User: The target is bacterial small ribosomal subunit protein uS8, which binds ribosomal RNA, and the binder is a nanobody. Target sequence: MTMTDPVADMITRIRNGVTAQKENVNIPSSGIKREILRVLKEEGFIQDFGEHSEDKSHVVLNVKLKYGSRNQKVINGIQRVSKPGRRIYKKGSEIRRFRNGLGFSIISTDRGVMTDRDSMKKGLGGEVLINIW
Starting nanobody sequence: QVQLQESGGGLVQAGGSLRLSCAASGSYPELFFMGWYRQAPGKEREQVAGIRSSVNTLYADSVKGRFTISRDNDTVYLQMNSLKPEDTAVYYCAAAVSDEPDPHNPPVYWGQGTQVTVSS

A model of the two together, with the target as the first chain:
């Protein structure tokens, strides 16, 4: 059920925002989403993100999207890999660079959320959350 | 559709410099990625450096601080300084096209490769 996958919801909002050339998108906040956005910012796929409370019970992540010259897309694709009904886990020895480094996978490991490259270097396995390119 | 032509390889002494270039030609949509990969004898091909959408650069840890990638339109350059014998490899240019909404595998195009040999 797509409504029960908050990570899929996040990447759909980002994808739609990029396609519509929006400056920002708002996403309901959670720990895993903050960690994914941190990796995206570190890898240069988004400009920035911040967290704010719209009211007492609703915390929102505002994601500032990034574009190249003449509004060239920086994010060319983003896909959900592991899903609530079908989780995808890989051992550290099974992690490979997504598309030979054209993009990357984001892996949730017991040492934090990181790129496939970092996961390979550290020998850490985990849940493969998304691919991005 | 995309033809990639590398140049600039050769033999150089350790500590020296080389500049590789790769020009794309043919009929293709926008290239969202251009980069350099290398393959040493007996090893797998590895990414050396890449530049995405003219805004993101990345480097293998083994070359950071020594190599610089740059791009001018559909020509990509790799400035290689402080070369070491372990940089000896065939260097391949790679490019990927945007224009594909398919989340699976956008095509990747490769050059024929150019030999870089670093003597000690």
């Amino acid at each position: 059920m797509t409504m029960t996958d908050p990570v899929a919801d996040m990447i759909t909002r980002i994808r739609n925002g990029v396609t519509a050339q929006k400056e920002n998108v708002n996403i309901p906040s959670s720990g895993i989403k903050r960690e994914i956005l941190r990796v995206l910012k570190e890898e240069g796929f988004i400009q920035d993100f911040g967290e704010h409370s719209e009211d007492k019970s609703h915390v929102v992540l505002n994601v500032k999207l990034k574009y190249g010259s003449r509004n060239q897309k920086v994010i060319n694709g983003i896909q959900r890999v592991s899903k609530p009904g079908r989780r995808i886990y890989k051992k550290g020895s099974e992690i490979r660079r997504f598309r030979n480094g054209l993009g990357f996978s984001i892996i949730s490991t017991d040492r934090g959320v990181m790129t496939d490259r970092d996961s390979m270097k550290k020998g850490l396995g985990g849940e493969v959350l998304i691919n991005i390119w | 559709q995309v033809q990639l032509q590398e140049s600039g390889g050769g033999l150089v002494q350790a500590g020296g410099s080389l500049r590789l270039s790769c020009a794309a030609s043919g009929s293709y949509p926008e290239l969202f990625f251009m980069g350099w990969y290398r393959q040493a004898p007996g090893k797998e091909r590895e990414q050396v450096a890449g530049i995405r959408s003219s805004v993101n650069t990345l480097y293998a840890d083994s070359v950071k601080g020594r190599f610089t990638i740059s791009r001018d339109n559909d020509t990509v350059y790799l400035q290689m300084n402080s070369l070491k014998p372990e940089d000896t490899a065939v260097y391949y240019c790679a490019a990927a096209v945007s224009d594909e909404p398919d989340p699976h595998n956008p095509p990747v195009y490769w050059g024929q490769g150019t030999q870089v040999t670093v003597s000690s």
Where does the nanobody sit?

Advisor: It covers a patch built from several parts of uS8. F45, L102 and W133 give it greasy and aromatic surface. K66, K73, R97, R99, R117 and K121 make much of it positive, while E42 and E43 form a small acidic corner. All three CDRs and some framework residues take part. Numbering simply runs along each chain. Structures and outcomes here are all computed: they say how good an interface is expected to be, and no experiment stands behind them.

User: Take the first variant: R to M at position 52 and H to D at position 104. How does it fare?

Advisor: It is predicted to destabilize the complex strongly, so the working design stays as it is. There, R52 in CDR2 lies against the target's F45 and W133, and its side chain hydrogen-bonds to the backbone of L102. H104 in CDR3 only grazes Q79, R99 and W133. The variant has no reliable modelled placement, so its new contacts can't be read. One likely factor is that methionine is greasy enough for F45 but cannot replace arginine's hydrogen bond.

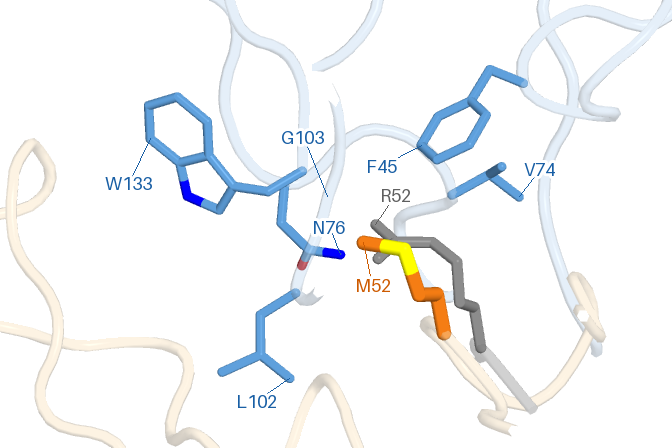
R to M at position 52, with the old side chain in gray, the new one in orange and target residues F45, V74, N76, L102, G103 and W133 in blue. Here and below, any dashes link polar atoms that lie close in one sampled model; the description keeps to bonds found in a majority of the models.

User: What about R to D at position 52 with H to F at position 104?

Advisor: Predicted affinity is far lower, and the working design is kept. Again the model finds no dependable placement. Aspartate is short and negative where R52 was long and positive, which probably costs the contacts with F45, W133 and L102. F104 replaces a side chain that had only light contact, so its share of the loss is unclear.

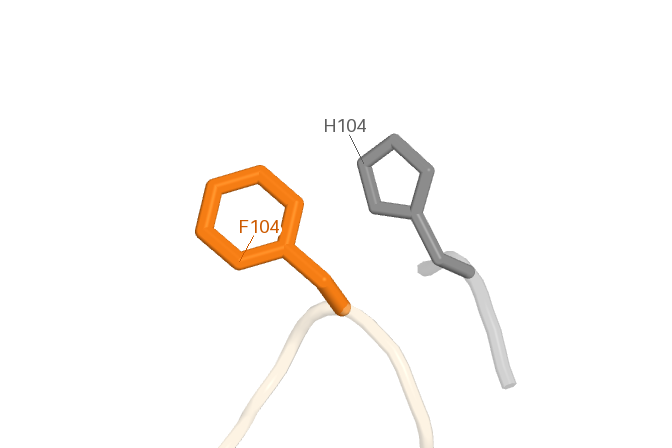
H to F at position 104, laid onto the earlier design's pose, with no target residue close enough to be drawn.

User: And R to T at position 52 together with P to M at position 103?

Advisor: This variant is inferior by a wide margin in the predictions, so nothing is carried forward. Threonine is polar but probably too short to do what R52 does. P103, in CDR3, touches Q79 and W133 only lightly in the working design. With no trustworthy pose for the variant, the two effects can't be separated.

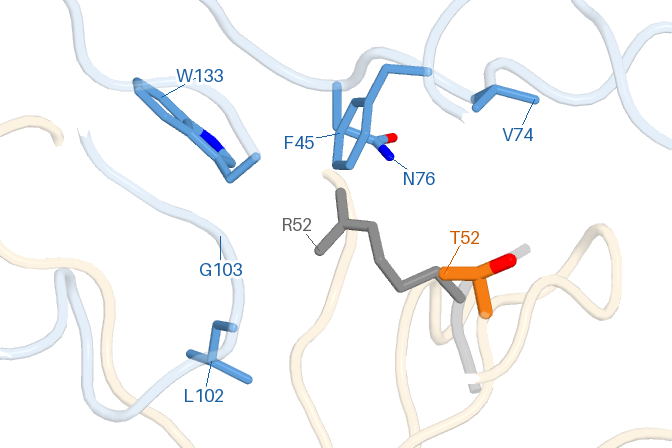
R to T at position 52, laid onto the earlier design's pose, near target residues F45, V74, N76, L102, G103 and W133.

User: The next variant leaves position 52 alone: F to V at position 33 and P to E at position 106.

Advisor: The complex is predicted to be much less stable, and the working design stands. F33 in CDR1 rests on the target's L102, and V33 still does. P106 in CDR3 sits against R99 and W133; E106 gains a salt bridge with R99 but loses W133. Elsewhere, E30 lets go of Q72. The new salt bridge evidently doesn't make up for the rest, perhaps because both substitutions shrink the greasy or aromatic contact surface.

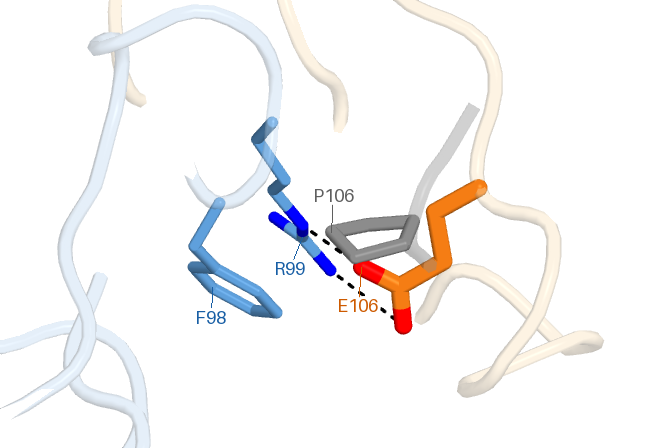
P to E at position 106, with the old binder laid onto the new pose, near target residues F98 and R99.

User: How does F to M at position 33 with R to I at position 52 do?

Advisor: Predicted affinity decreases, plainly but less drastically, and the working design is unchanged. M33 keeps its contact with L102. I52 still touches F45 but loses W133 and the hydrogen bond to L102's backbone, as expected of a shorter, nonpolar side chain. N105 also loses its hydrogen bond to R99. The pairing leaves the blame shared.

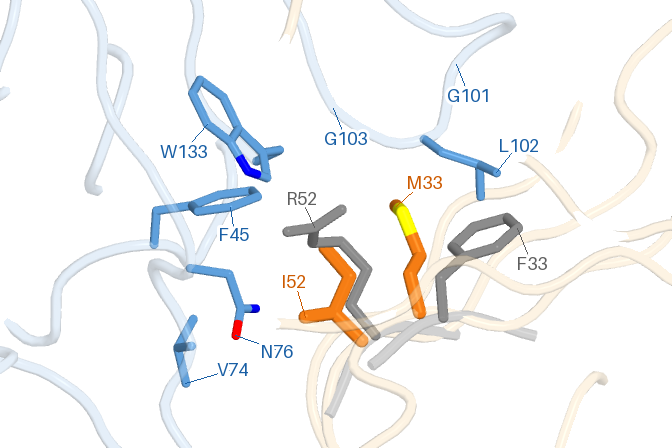
R to I at position 52 and F to M at position 33, near target residues F45, V74, N76, G101, L102, G103 and W133.

User: Now E to R at position 30, again with H to D at position 104?

Advisor: The two designs are predicted to bind about equally well, so the working design is retained. E30 in CDR1 hydrogen-bonds to Q72; R30 hydrogen-bonds to N76 instead, so one polar contact replaces another. D104 rests against W133. Since H104D is tolerated in this pairing, R52M looks the likelier culprit in the first variant.

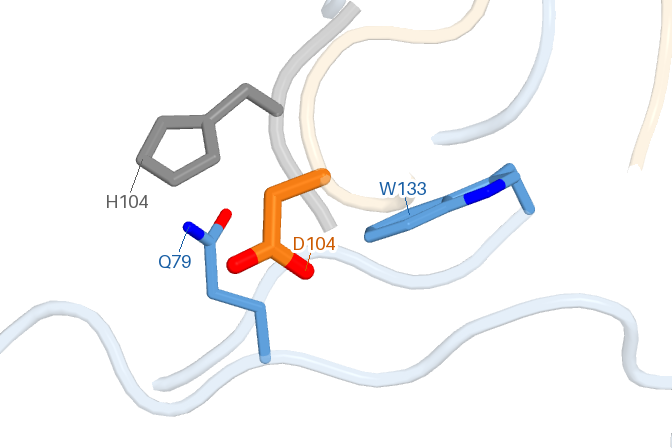
H to D at position 104, near target residues Q79 and W133.

User: What if R becomes S at position 52 and N becomes D at position 56?

Advisor: That is predicted to weaken binding severely, and the working design remains. N56, in CDR2, hydrogen-bonds through its side chain to the backbone of E43 and G44. Swapping it for aspartate puts a negative charge beside acidic E43, which is probably unfavorable, while serine is much smaller than R52. The variant's pose is too uncertain to show which matters more.

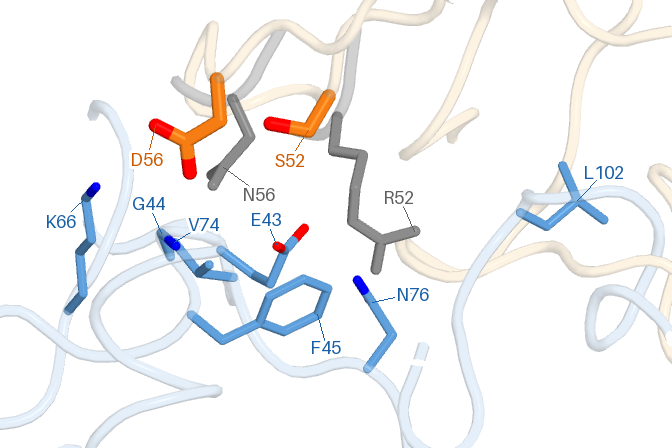
R to S at position 52 and N to D at position 56, laid onto the earlier design's pose, near target residues E43, G44, F45, K66, V74, N76 and L102.

User: Does H at position 52 do any better alongside the same N to D at position 56?

Advisor: No, the variant is again far inferior by the score, and the working design holds. This time the contacts are readable. H52 still lies on F45 but loses W133 and the hydrogen bond to L102. D56 has only slight contact with E43, G44 and K66, without the old hydrogen bonds. Like charges at D56 and E43 may contribute.

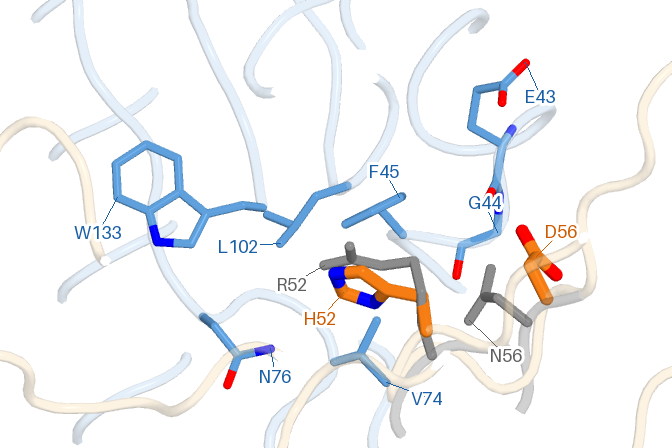
R to H at position 52 and N to D at position 56, near target residues E43, G44, F45, V74, N76, L102 and W133.

User: Try L to V at position 31 and S to D at position 53.

Advisor: A large drop in predicted affinity follows, so neither substitution is kept. L31 in CDR1 merely brushes Q72. S53 in CDR2 sits against Q72 and hydrogen-bonds to the backbone of K73. An aspartate near a lysine might look attractive, yet the model can't place this variant reliably, and the contacts don't explain why.

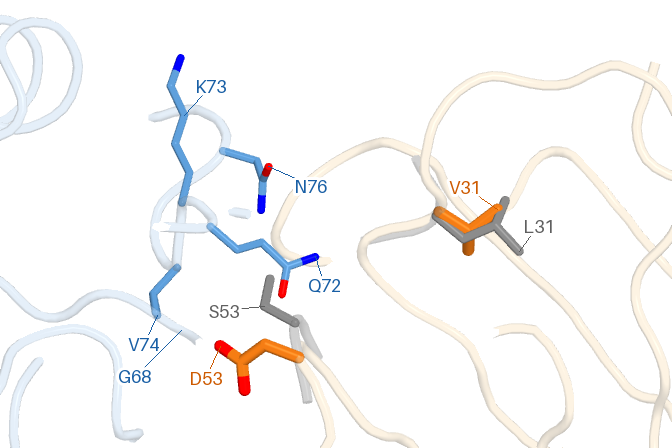
S to D at position 53 and L to V at position 31, laid onto the earlier design's pose, near target residues G68, Q72, K73, V74 and N76.

User: And F to S at position 32 with H to W at position 104?

Advisor: The complex is predicted to be strongly destabilized, and the working design is kept. F32 in CDR1 spans the target's N76 and W133; S32 reaches only N76. W104 settles on Q79, but A96 loses L102, and N105 and P106 lose their hydrogen bonds to R99. Losing an aromatic ring beside W133 is a plausible part of the cause.

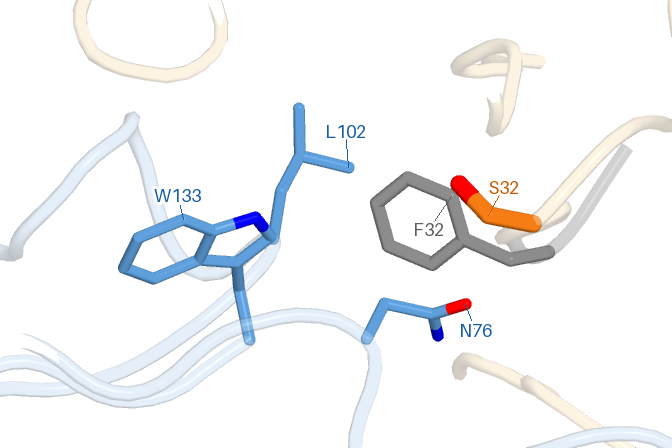
F to S at position 32, near target residues N76, L102 and W133.

User: Next, N to R at position 56, once more with H to D at position 104.

Advisor: Predicted affinity increases, and both substitutions enter the working design. N56 held the backbone of E43 and G44; R56 forms a salt bridge with E43, lies against it and adds a backbone-to-backbone hydrogen bond. R52 also gains a hydrogen bond to V74's backbone. D104 still has only faint contact, with Q79 and W133. Opposite charges at R56 and E43 are the likeliest reason, though the pair was not split.

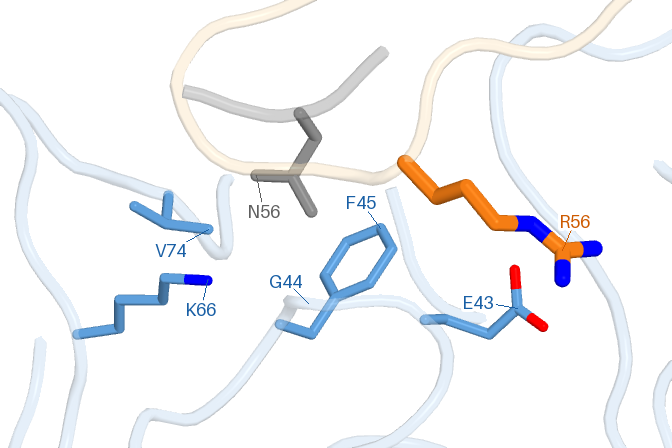
N to R at position 56, near target residues E43, G44, F45, K66 and V74.

User: From that new working design, what do R to I at position 52 and R to Y at position 56 do?

Advisor: They are predicted to undo a great deal: the variant is far inferior, and the working design keeps both arginines. R52 was contacting F45 and W133 and hydrogen-bonding to the backbone of V74 and L102, while R56 was paired with E43. Neither replacement carries a positive charge, which probably matters most at position 56, beside that glutamate. No reliable pose shows what the new side chains do.

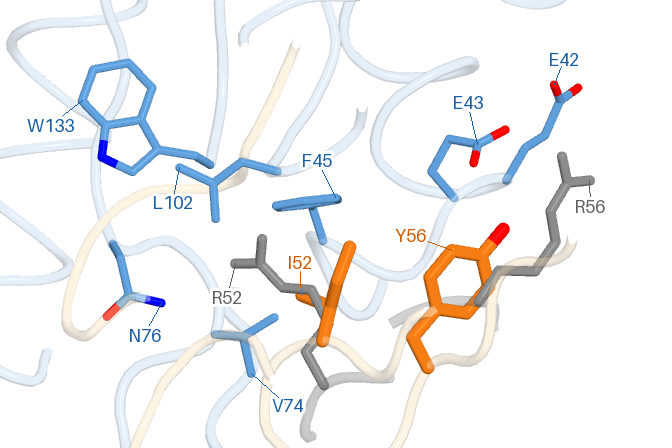
R to I at position 52 and R to Y at position 56, laid onto the earlier design's pose, near target residues E42, E43, F45, V74, N76, L102 and W133.

User: How about L to I at position 58 with P to K at position 107?

Advisor: By the score this variant is superior, and both substitutions are carried forward. The direct contacts hardly account for it: I58 in CDR2 grazes R97 and R117 just as L58 did, and K107 in CDR3 has no lasting contact with the target. Elsewhere, the backbones of R45 and D104 gain hydrogen bonds to N100 and Q79, and P106 reaches L102, while R52 gives up W133. Why the balance improves remains open.

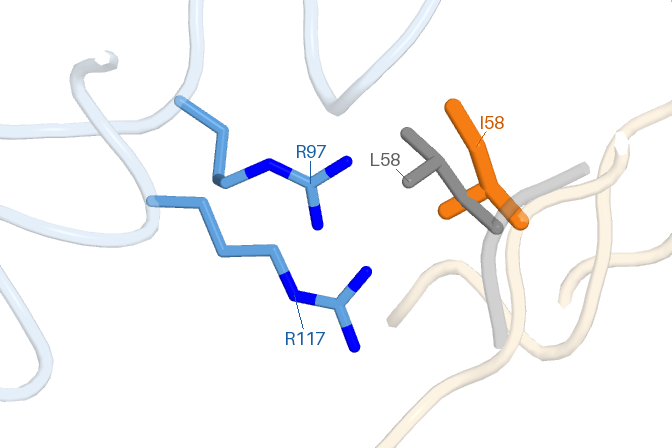
L to I at position 58, near target residues R97 and R117.

User: With those in place, consider L to F at position 31 and F to G at position 33.

Advisor: Predicted affinity falls steeply, so the working design does not change. F31 makes no lasting contact with the target. G33 has almost no hold on L102, where F33 rested firmly, and Q47 loses its hydrogen bond to G101's backbone. A96 picks up L102, apparently not enough to compensate. Glycine has no side chain to fill the space of a phenyl ring, which probably accounts for much of the loss.

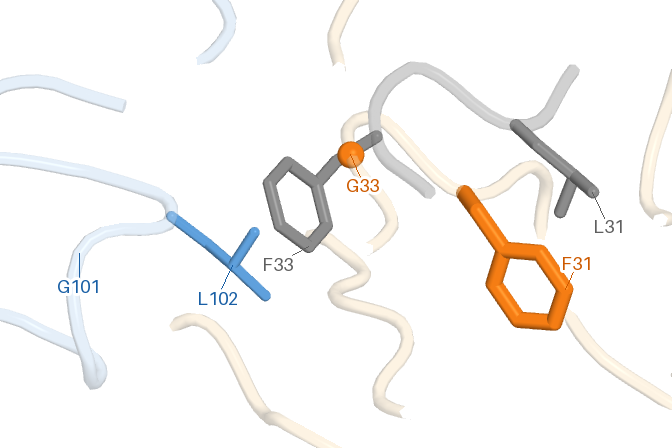
F to G at position 33 and L to F at position 31, near target residues G101 and L102.

User: What happens with S to Y at position 98 and N to Q at position 105?

Advisor: The variant is predicted to bind far more weakly, and the working design stays. Both positions are in CDR3. S98 hydrogen-bonds to N76, whereas Y98 lies against it without that bond. N105 hydrogen-bonds to R99, and Q105 scarcely touches it. D61 also loses its salt bridge with R117. Tyrosine's bulk may disturb the fit, but the pair can't be untangled.

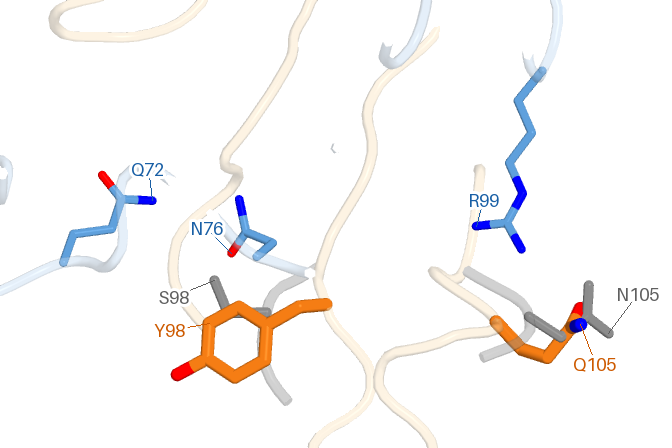
S to Y at position 98 and N to Q at position 105, near target residues Q72, N76 and R99.

User: And E to S at position 30 with S to T at position 98?

Advisor: Predicted affinity is essentially unchanged, and the working design is retained. S30 just grazes Q72 and T98 just grazes N76, so both original hydrogen bonds disappear, as does D99's salt bridge with K73. These polar contacts at the rim seem to contribute little in the model, since losing them together costs almost nothing.

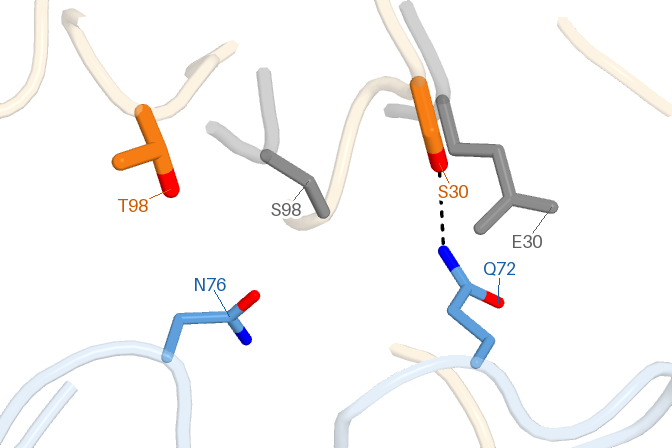
E to S at position 30 and S to T at position 98, near target residues Q72 and N76.

User: One more: F to I at position 32 and V to A at position 108.

Advisor: This is predicted to destabilize the complex badly, and it is not kept. F32 now spans N76, L102 and W133, but I32 keeps only N76. V108 in CDR3 rests on L102, and A108 hardly reaches it. D61's salt bridge with R117 goes too. Both substitutions shrink greasy side chains, which likely weakens the contact around L102 and W133.

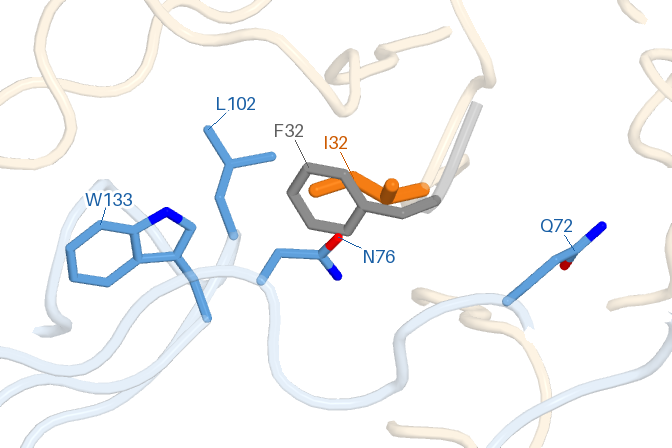
F to I at position 32, near target residues Q72, N76, L102 and W133.

User: Which design finishes on top?

Advisor: The one carrying N56R, H104D, L58I and P107K, predicted to be far superior to the starting nanobody. Final sequence: QVQLQESGGGLVQAGGSLRLSCAASGSYPELFFMGWYRQAPGKEREQVAGIRSSVRTIYADSVKGRFTISRDNDTVYLQMNSLKPEDTAVYYCAAAVSDEPDPDNPKVYWGQGTQVTVSS

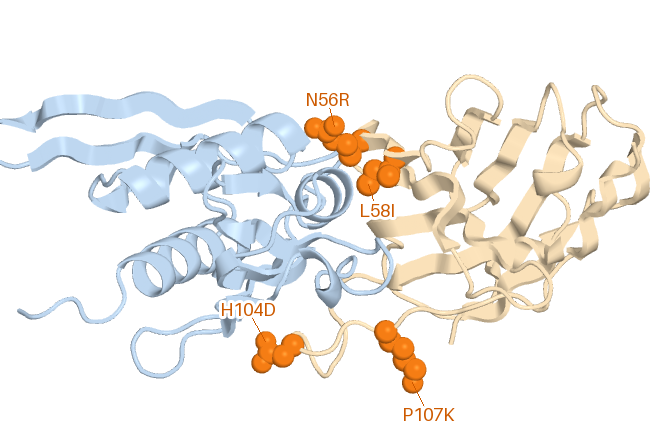
The whole final complex, with the target in pale blue, the binder in pale orange and the side chains that differ from the start as orange spheres.

User: So what does this face of uS8 want from a binder?

Advisor: The predictions favor aromatic side chains at binder positions 32 and 33, set against the target's L102 and W133. Every smaller or non-aromatic replacement there scores worse, though always alongside a second substitution. Position 52 favors arginine, long enough to lie on F45 and polar enough to hydrogen-bond to the backbone of L102. M, D, T, I, S and H all do worse, again in pairs.

Position 56 favors a positive charge beside the acidic corner at E42 and E43; aspartate there is best avoided. In CDR3, P106 and V108 supply greasy contact near L102, and N105 holds R99. Keeping them is the safer choice, though none was tested alone. Bulky tyrosine at position 98 is also suspect.

Positions 30 and 104 are more forgiving: E30 can become R or S, and H104 can become D, with little predicted cost in at least one pairing. The benefit of I58 with K107 is predicted but unexplained, so it is better treated as a result for this design than as a rule.